# A minibinder against a DUF3892 protein

The target was a DUF3892 domain-containing protein from Ignavibacteria.

Target sequence: MIERKVTNTRKDENGRIIDFCNPVEWWSPRNAIEVINDIEESYYLYYVVVNGQKVLIKVINGSVEKFLRTDPDKTTKNYLDDLPVLESTMHK

Starting binder: SAEIIRRARALKRAARENPESVSIEDLGFYIDYQPIVDGDLPLLERLAELLRKSKRPGAEALYQRLRRVIAEDLARRQQ

Here is the predicted structure of the unmutated complex.
Amino acid sequence: MIERKVTNTRKDENGRIIDFCNPVEWWSPRNAIEVINDIEESYYLYYVVVNGQKVLIKVINGSVEKFLRTDPDKTTKNYLDDLPVLESTMHK
Amino acid sequence: SAEIIRRARALKRAARENPESVSIEDLGFYIDYQPIVDGDLPLLERLAELLRKSKRPGAEALYQRLRRVIAEDLARRQQ
Repeated sequence: MIERKVTNTRKDENGRIIDFCNPVEWWSPRNAIEVINDIEESYYLYYVVVNGQKVLIKVINGSVEKFLRTDPDKTTKNYLDDLPVLESTMHK
Repeated sequence: SAEIIRRARALKRAARENPESVSIEDLGFYIDYQPIVDGDLPLLERLAELLRKSKRPGAEALYQRLRRVIAEDLARRQQ
């Protein structure tokens, strides 16, 4: 199974994660809907490094919609919110 | 899985027929999974040349990844 390390996120105006990123990787940025599909289709595994340990990102079925968080069996909180947020910049 | 094999096989054919019509994402998927559909080193070399010349977003990064994939394949053949 191919694994993708996530090092950064991008968030919308409401603080919702919209992109999963690793700036040195060809696949980055990848939007959250596509990441959910990649995981559910078993195309890719996504992970973060927390305290030197690989922790998978899982799809969670919420009451309204699916969302992503670090594996709840391995982490007490969602470490995705701890990742550095890439700035949106207007430049050319 | 059978779904990955079907998608990789379809992308192999599309890349052979008209690689410029295949998205960077789909080329990346094929490159990631091409070993499970019997590889094709000549095709990988063609894709590398296309990506090297391409101005499409993501092409340069995928080119660098594909270069490593090709180098690893060549190393295995020479053991």

All structures and binding outcomes here were computed, and none was measured experimentally.

## Around target W26 and R30

The first mutant was G28→S + F29→Y + A61→I. Binder G28 had grazed target W26, A61 had rested against it, and F29 had lain against target Y43 and Y44. The combination was predicted to impair binding severely, and the complex could not be modelled reliably. All three side chains grew, so crowding was a possible cause.

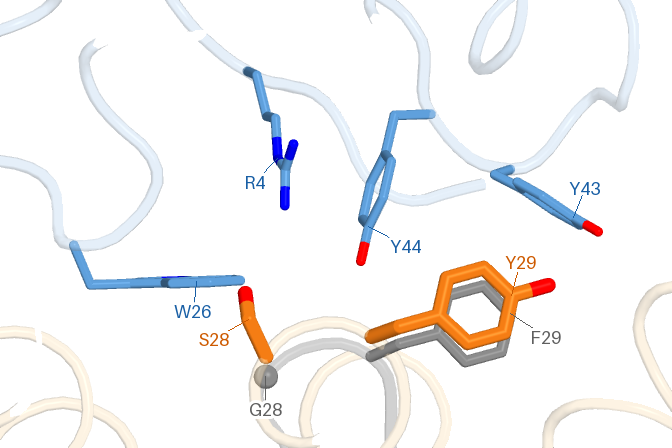
F29→Y and G28→S laid onto the parent's pose near target W26, Y43 and Y44, with old side chains gray, new ones orange and target residues blue. Dashes in these pictures mark polar contacts in a single prediction; the text follows the consensus of the predictions, so the two can differ.

R65→H replaced a helix 4 arginine that had only brushed target W26. Predicted affinity was much higher, and this mutant became the parent. H65 settled against W26, probably because a compact ring suited the flat indole better than a long, flexible chain. Binder E25 also gained contact with target W26 and R30 and a salt bridge to target R4, while binder D32 lost a hydrogen bond to target Y44.

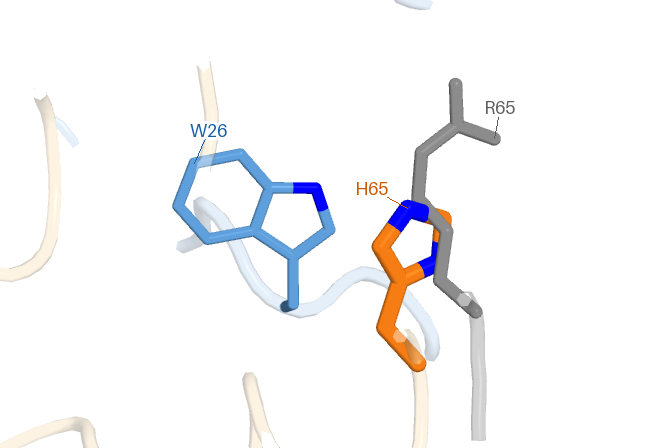
R65→H beside target W26.

In R7→W + E25→F + Y33→I, binder R7 had touched and hydrogen-bonded to target Y43, E25 had paired with target R4 and R30, and Y33 had hydrogen-bonded to the backbone of target I2 and Y43. The predicted effect was strongly negative, with no dependable pose. The new side chains could not reproduce that polar network, which may have explained the loss.

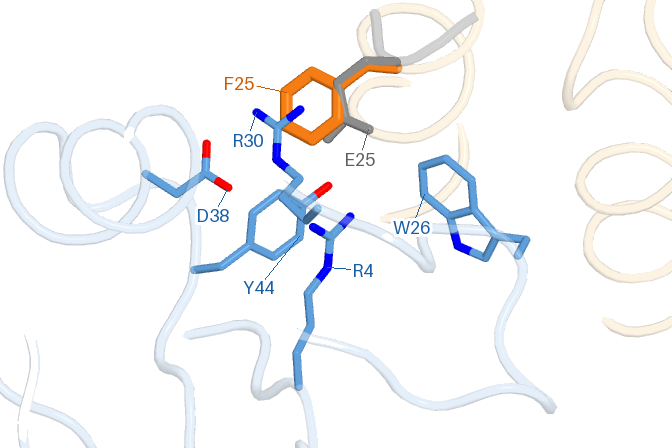
E25→F among target R4, W26, R30, D38 and Y44.

E3→D + E25→D + Y33→R + L62→K changed binder E3, near the like-charged target E41, along with the salt-bridging E25, Y33 against target I2, and L62 against target W26. This was predicted to be very harmful, and the binder's placement became uncertain. Putting positive charges at two hydrophobic contacts was a plausible cause.

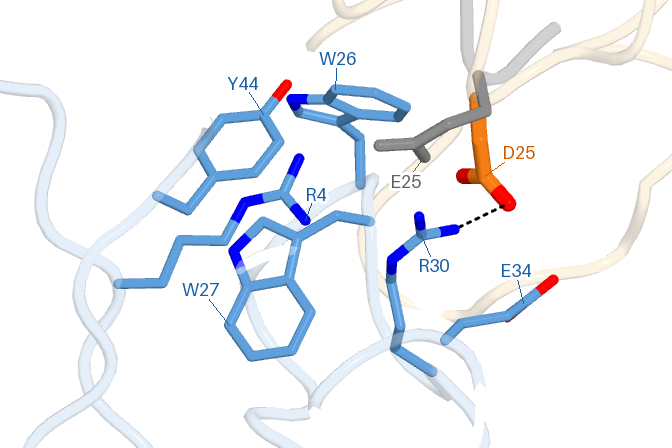
E25→D near target R4, W26, R30 and E34.

A2→P + E3→A + E25→D + D38→G altered the same two glutamates, which had sat near the target's acidic E41 and D38 respectively, and binder A2 and D38, which had made no lasting contact. The set was predicted to improve binding and was carried forward. A3 lightly touched target E41 and Y43, while D25 kept the salt bridge to R30 but gave up the one to R4. Relief of charge repulsion may have helped, though no mutation was isolated. E25→D alone was unlikely to have caused the preceding loss.

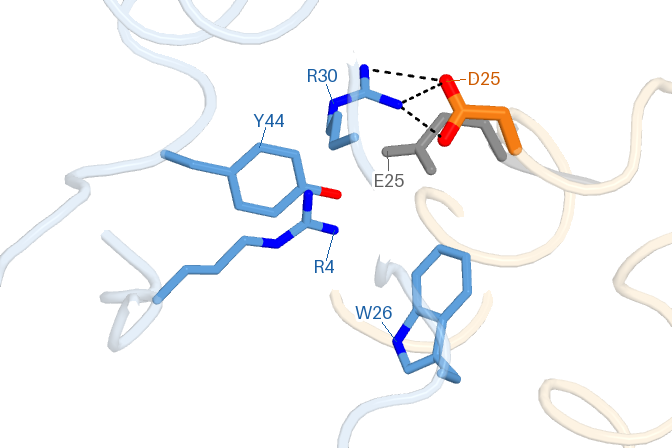
E25→D with target R4, W26, R30 and Y44.

D25→A + G28→N + A61→Y + L62→F changed the binder's partner for target R30 and three neighbours of target W26. Predicted affinity was far lower, and no trustworthy complex emerged. Alanine could not form the salt bridge, and the larger side chains may have overfilled the space around the tryptophan.

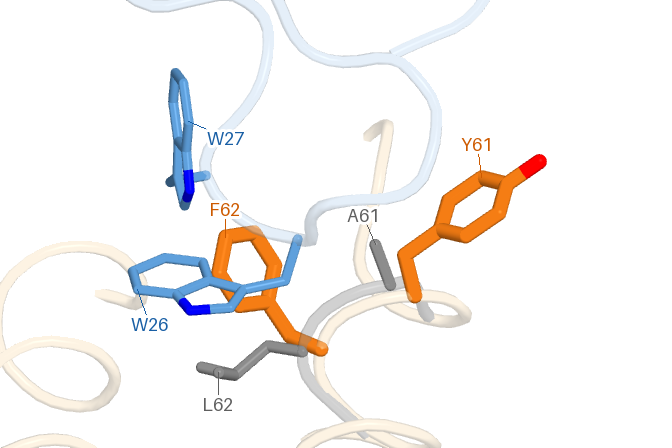
A61→Y and L62→F laid onto the parent's pose beside target W26 and W27.

## The surface from target I2 and Y43 to W26

In I4→R + V22→L + H65→T, binder I4 had leaned on target Y43, H65 had covered target W26, and V22 had lacked a steady partner. The mutations were predicted to be harmless but no help, so the parent was retained. R4 reached target M1 and hydrogen-bonded to the backbone of target S42, and binder D32 gained polar bonds to target R4 and Y44. T65 still met W26, suggesting that a ring was not essential there.

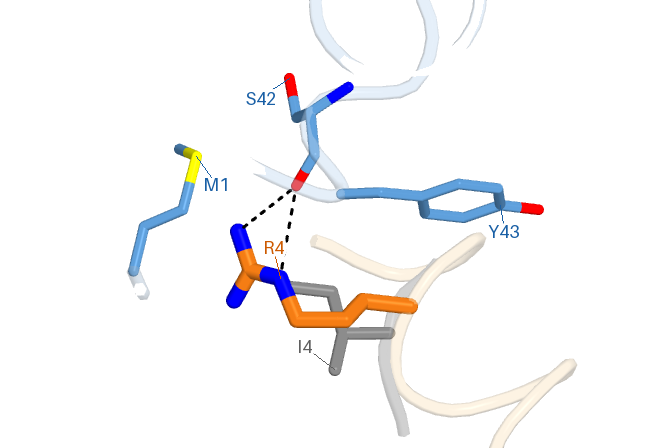
I4→R near target M1, S42 and Y43.

A3→F + F29→Y + D32→S + Y33→K involved binder A3, at the edge of target E41 and Y43, and three helix 2 residues that together had covered target I2, Y43 and Y44. D32 had also hydrogen-bonded to target W26. The predicted effect was heavily negative, leaving no credible pose. F29→Y had now appeared in two unfavorable mutants, but never alone.

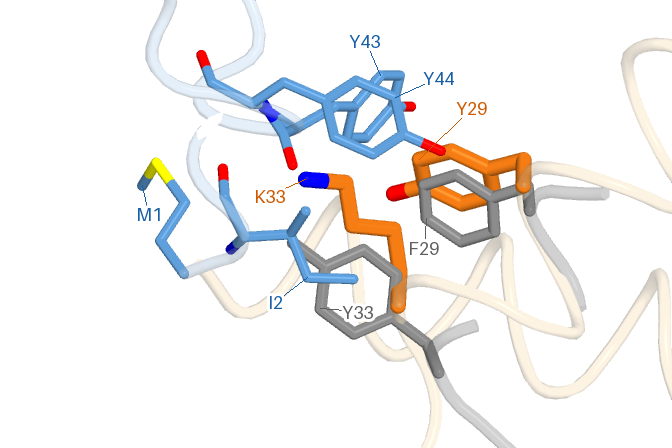
Y33→K and F29→Y laid onto the parent's pose near target M1, I2, Y43 and Y44.

F29→I + L62→W + H65→E changed the binder's contact with target Y43 and Y44 and two of its contacts with target W26. It was predicted to impair binding greatly, and the binding mode was unresolved. Disturbing both aromatic patches at once may have left too little to hold the binder in place.

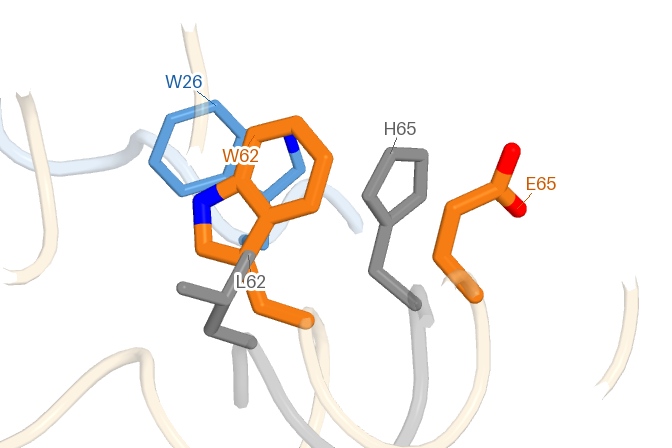
L62→W and H65→E beside target W26.

## The patch of target M1, I2 and Y44

Y33→H replaced a binder tyrosine that had rested on target I2 and Y44 and hydrogen-bonded to the backbone of I2 and Y43. Predicted affinity was lower. H33 kept the side-chain contacts but lost the hydrogen bonds. One interpretation was that a polar ring remained in the interface without partners to repay the cost of shedding water.

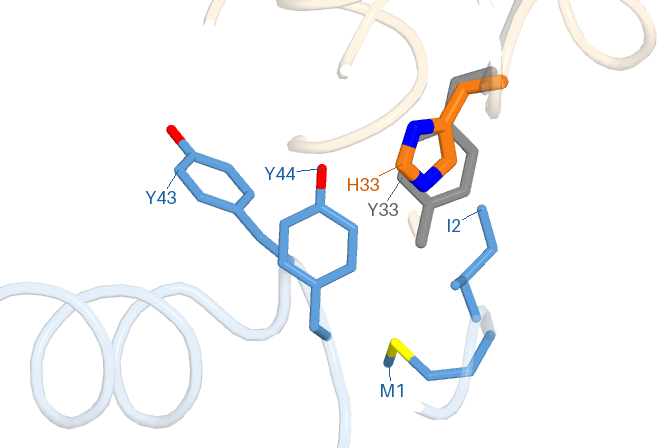
Y33→H among target M1, I2, Y43 and Y44.

V22→M + Y33→A + D73→E changed that tyrosine and two binder residues with no persistent target contact. The combination was predicted to be helpful and became the parent. A33 merely skimmed target I2, but binder A3 closed on target Y43, I4 on target I2, and I36 on target M1. Removing the ring may have allowed a closer fit, although the other mutations could have contributed. The tyrosine's hydrogen bonds were dispensable in this setting.

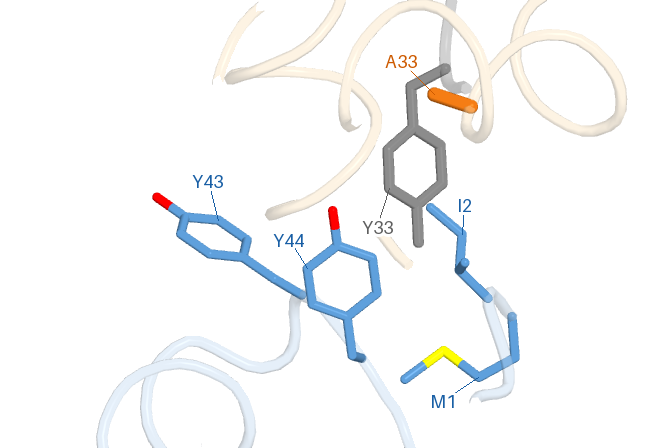
Y33→A among target M1, I2, Y43 and Y44.

## Target Y43, Y44 and their surroundings

In R7→K + D25→F + F29→H, binder R7 had lain along target Y43, D25 had paired with target R30, and F29 had spanned target Y43 and Y44. The mutant's predicted affinity was much lower. K7 and H29 still met their tyrosines, H29 added a hydrogen bond to Y44, and F25 spread over target W26, W27 and R30. These contacts apparently did not offset losing the salt bridge, the hydrophobic phenyl ring at 29 and some packing on target I2.

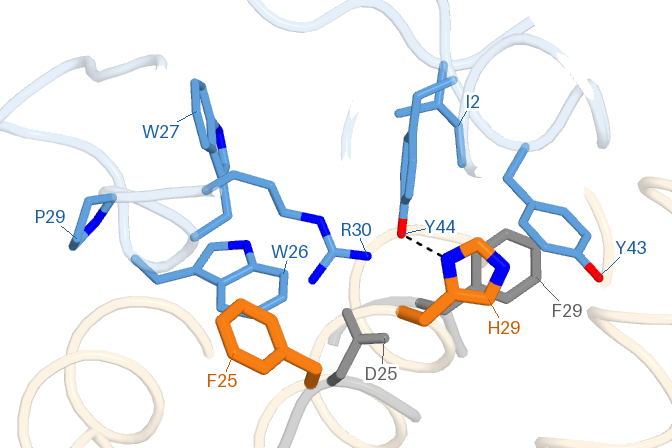
F29→H and D25→F near target W26, W27, R30, Y43 and Y44.

A3→L + I4→L + F29→K + L62→I changed three binder residues gathered around target Y43 and one against target W26. The predicted effect was sharply negative. The pose shifted: L3 lost steady contact, L4 moved to target S42, and binder R7 paired with target E41. K29 stayed against the tyrosines but brought a positive charge near target R30, a likely source of repulsion.

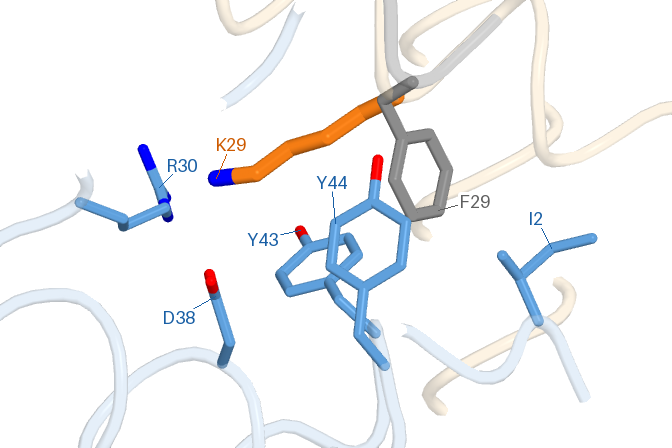
F29→K near target R30, Y43 and Y44.

D25→E + F29→N + A61→G altered the binder's contacts with target R30, the tyrosine pair and W26, respectively. It was predicted to be highly harmful. E25 kept the salt bridge but approached the like-charged target E34, N29 traded packing for a hydrogen bond to Y44, and G61 hardly reached W26. Lost nonpolar contact was probably part of the cost.

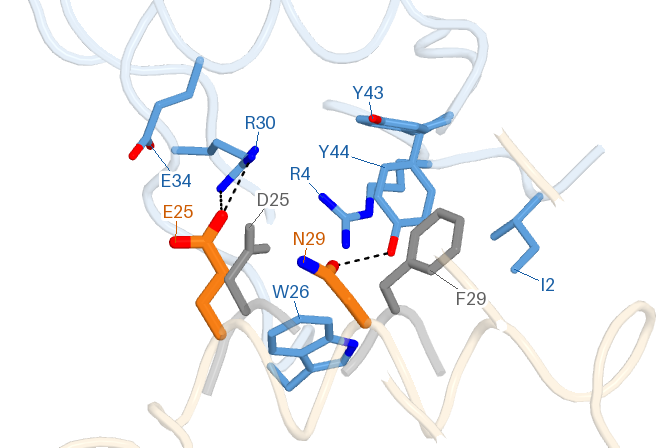
F29→N and D25→E near target R30, E34, Y43 and Y44.

In D25→S + D32→N + A61→I, binder D25 had paired with target R30, D32 had touched target I2 and hydrogen-bonded to W26, and A61 had adjoined W26. This was predicted to impair binding badly, and no reliable arrangement was found. Either removing two negative charges near the target's arginines or enlarging residue 61 could have been responsible.

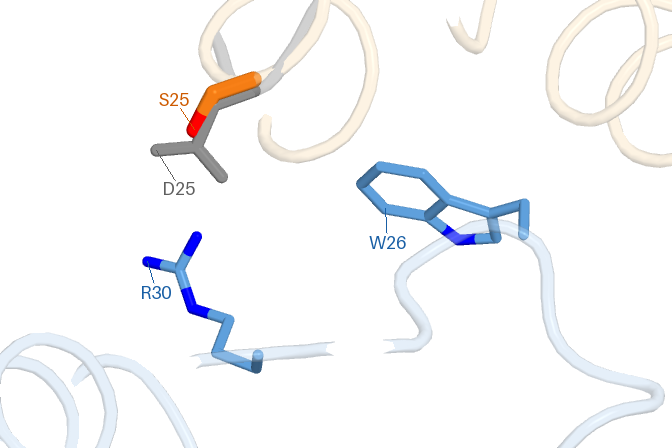
D25→S laid onto the parent's pose near target W26 and R30.

F29→V changed only the binder phenylalanine spanning target Y43 and Y44. Predicted affinity was far lower. V29 reached Y44 alone, and binder A3 and I4 also lost their hold on Y43. The phenyl ring therefore seemed both to cover the tyrosines and to help seat helix 1.

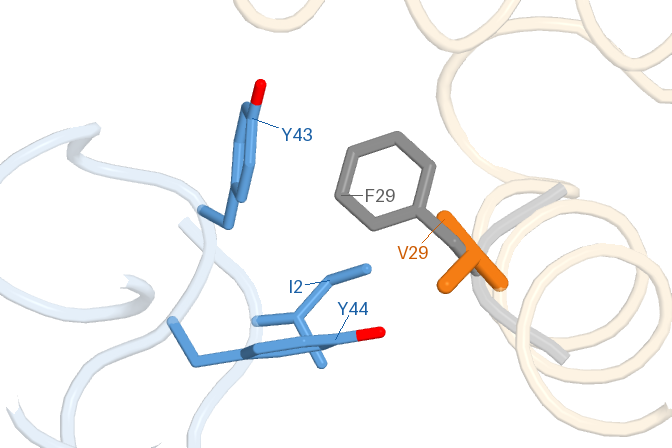
F29→V beside target I2, Y43 and Y44.

A3→Y + R7→W + F29→L replaced three binder residues that had touched target Y43. The predicted effect was large and negative. W7 and L29 retained their tyrosine contacts and Y3 hydrogen-bonded to target E41, but binder I4 left target I2 and Y43, and I36 left target M1. Added bulk on helix 1 may have pried the surfaces apart, or leucine may have been a poor substitute for the ring.

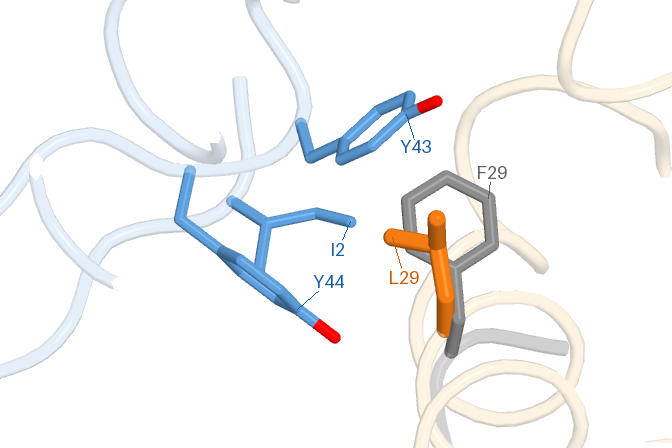
F29→L beside target I2, Y43 and Y44.

A3→E + D32→R + L62→G changed binder residues that had met target Y43, I2 and W26. The set was predicted to be very harmful and yielded no convincing complex. Plausibly, E3 restored repulsion with target E41, R32 opposed target R4, and glycine stripped a side chain from the W26 contact.

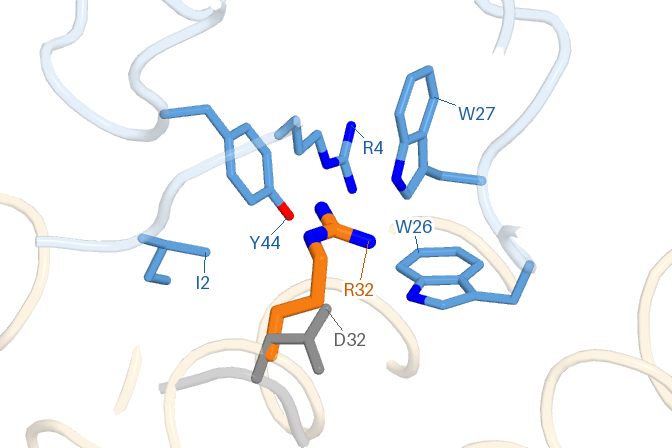
D32→R laid onto the parent's pose near target I2, R4, W26 and Y44.

## What the target favored

The best design carried A2→P + E3→A + V22→M + E25→D + Y33→A + D38→G + R65→H + D73→E. Its interface was modelled with confidence, and its predicted affinity was much higher than that of the starting binder.

Final binder: SPAIIRRARALKRAARENPESMSIDDLGFYIDAQPIVGGDLPLLERLAELLRKSKRPGAEALYQHLRRVIAEELARRQQ

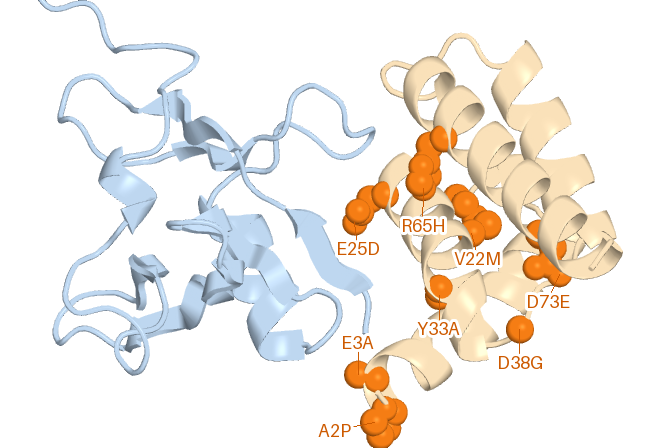
The final complex, with the target pale blue, the binder pale orange and side chains that differ from the start as orange spheres.

The predictions favored covering two aromatic patches. At target Y43 and Y44, they preferred phenylalanine at binder position 29, supported on Y43 by A3, I4 and R7. Every mutant that replaced F29 was predicted to bind much less well, though only valine was tested alone. At target W26, they favored small A61, aliphatic L62 and a compact residue at 65, where histidine was the one individually demonstrated gain.

Elsewhere, the models favored a short acid at binder position 25 to pair with target R30, and D32 to hydrogen-bond to target W26. Alanine at 33 accompanied closer packing of binder I4 and I36 on target M1 and I2. With less certainty, since the evidence came from combined mutations, the predictions argued against bulk at binder positions 3, 28 and 61, acids near target E41, and positive charges facing target R4 and R30.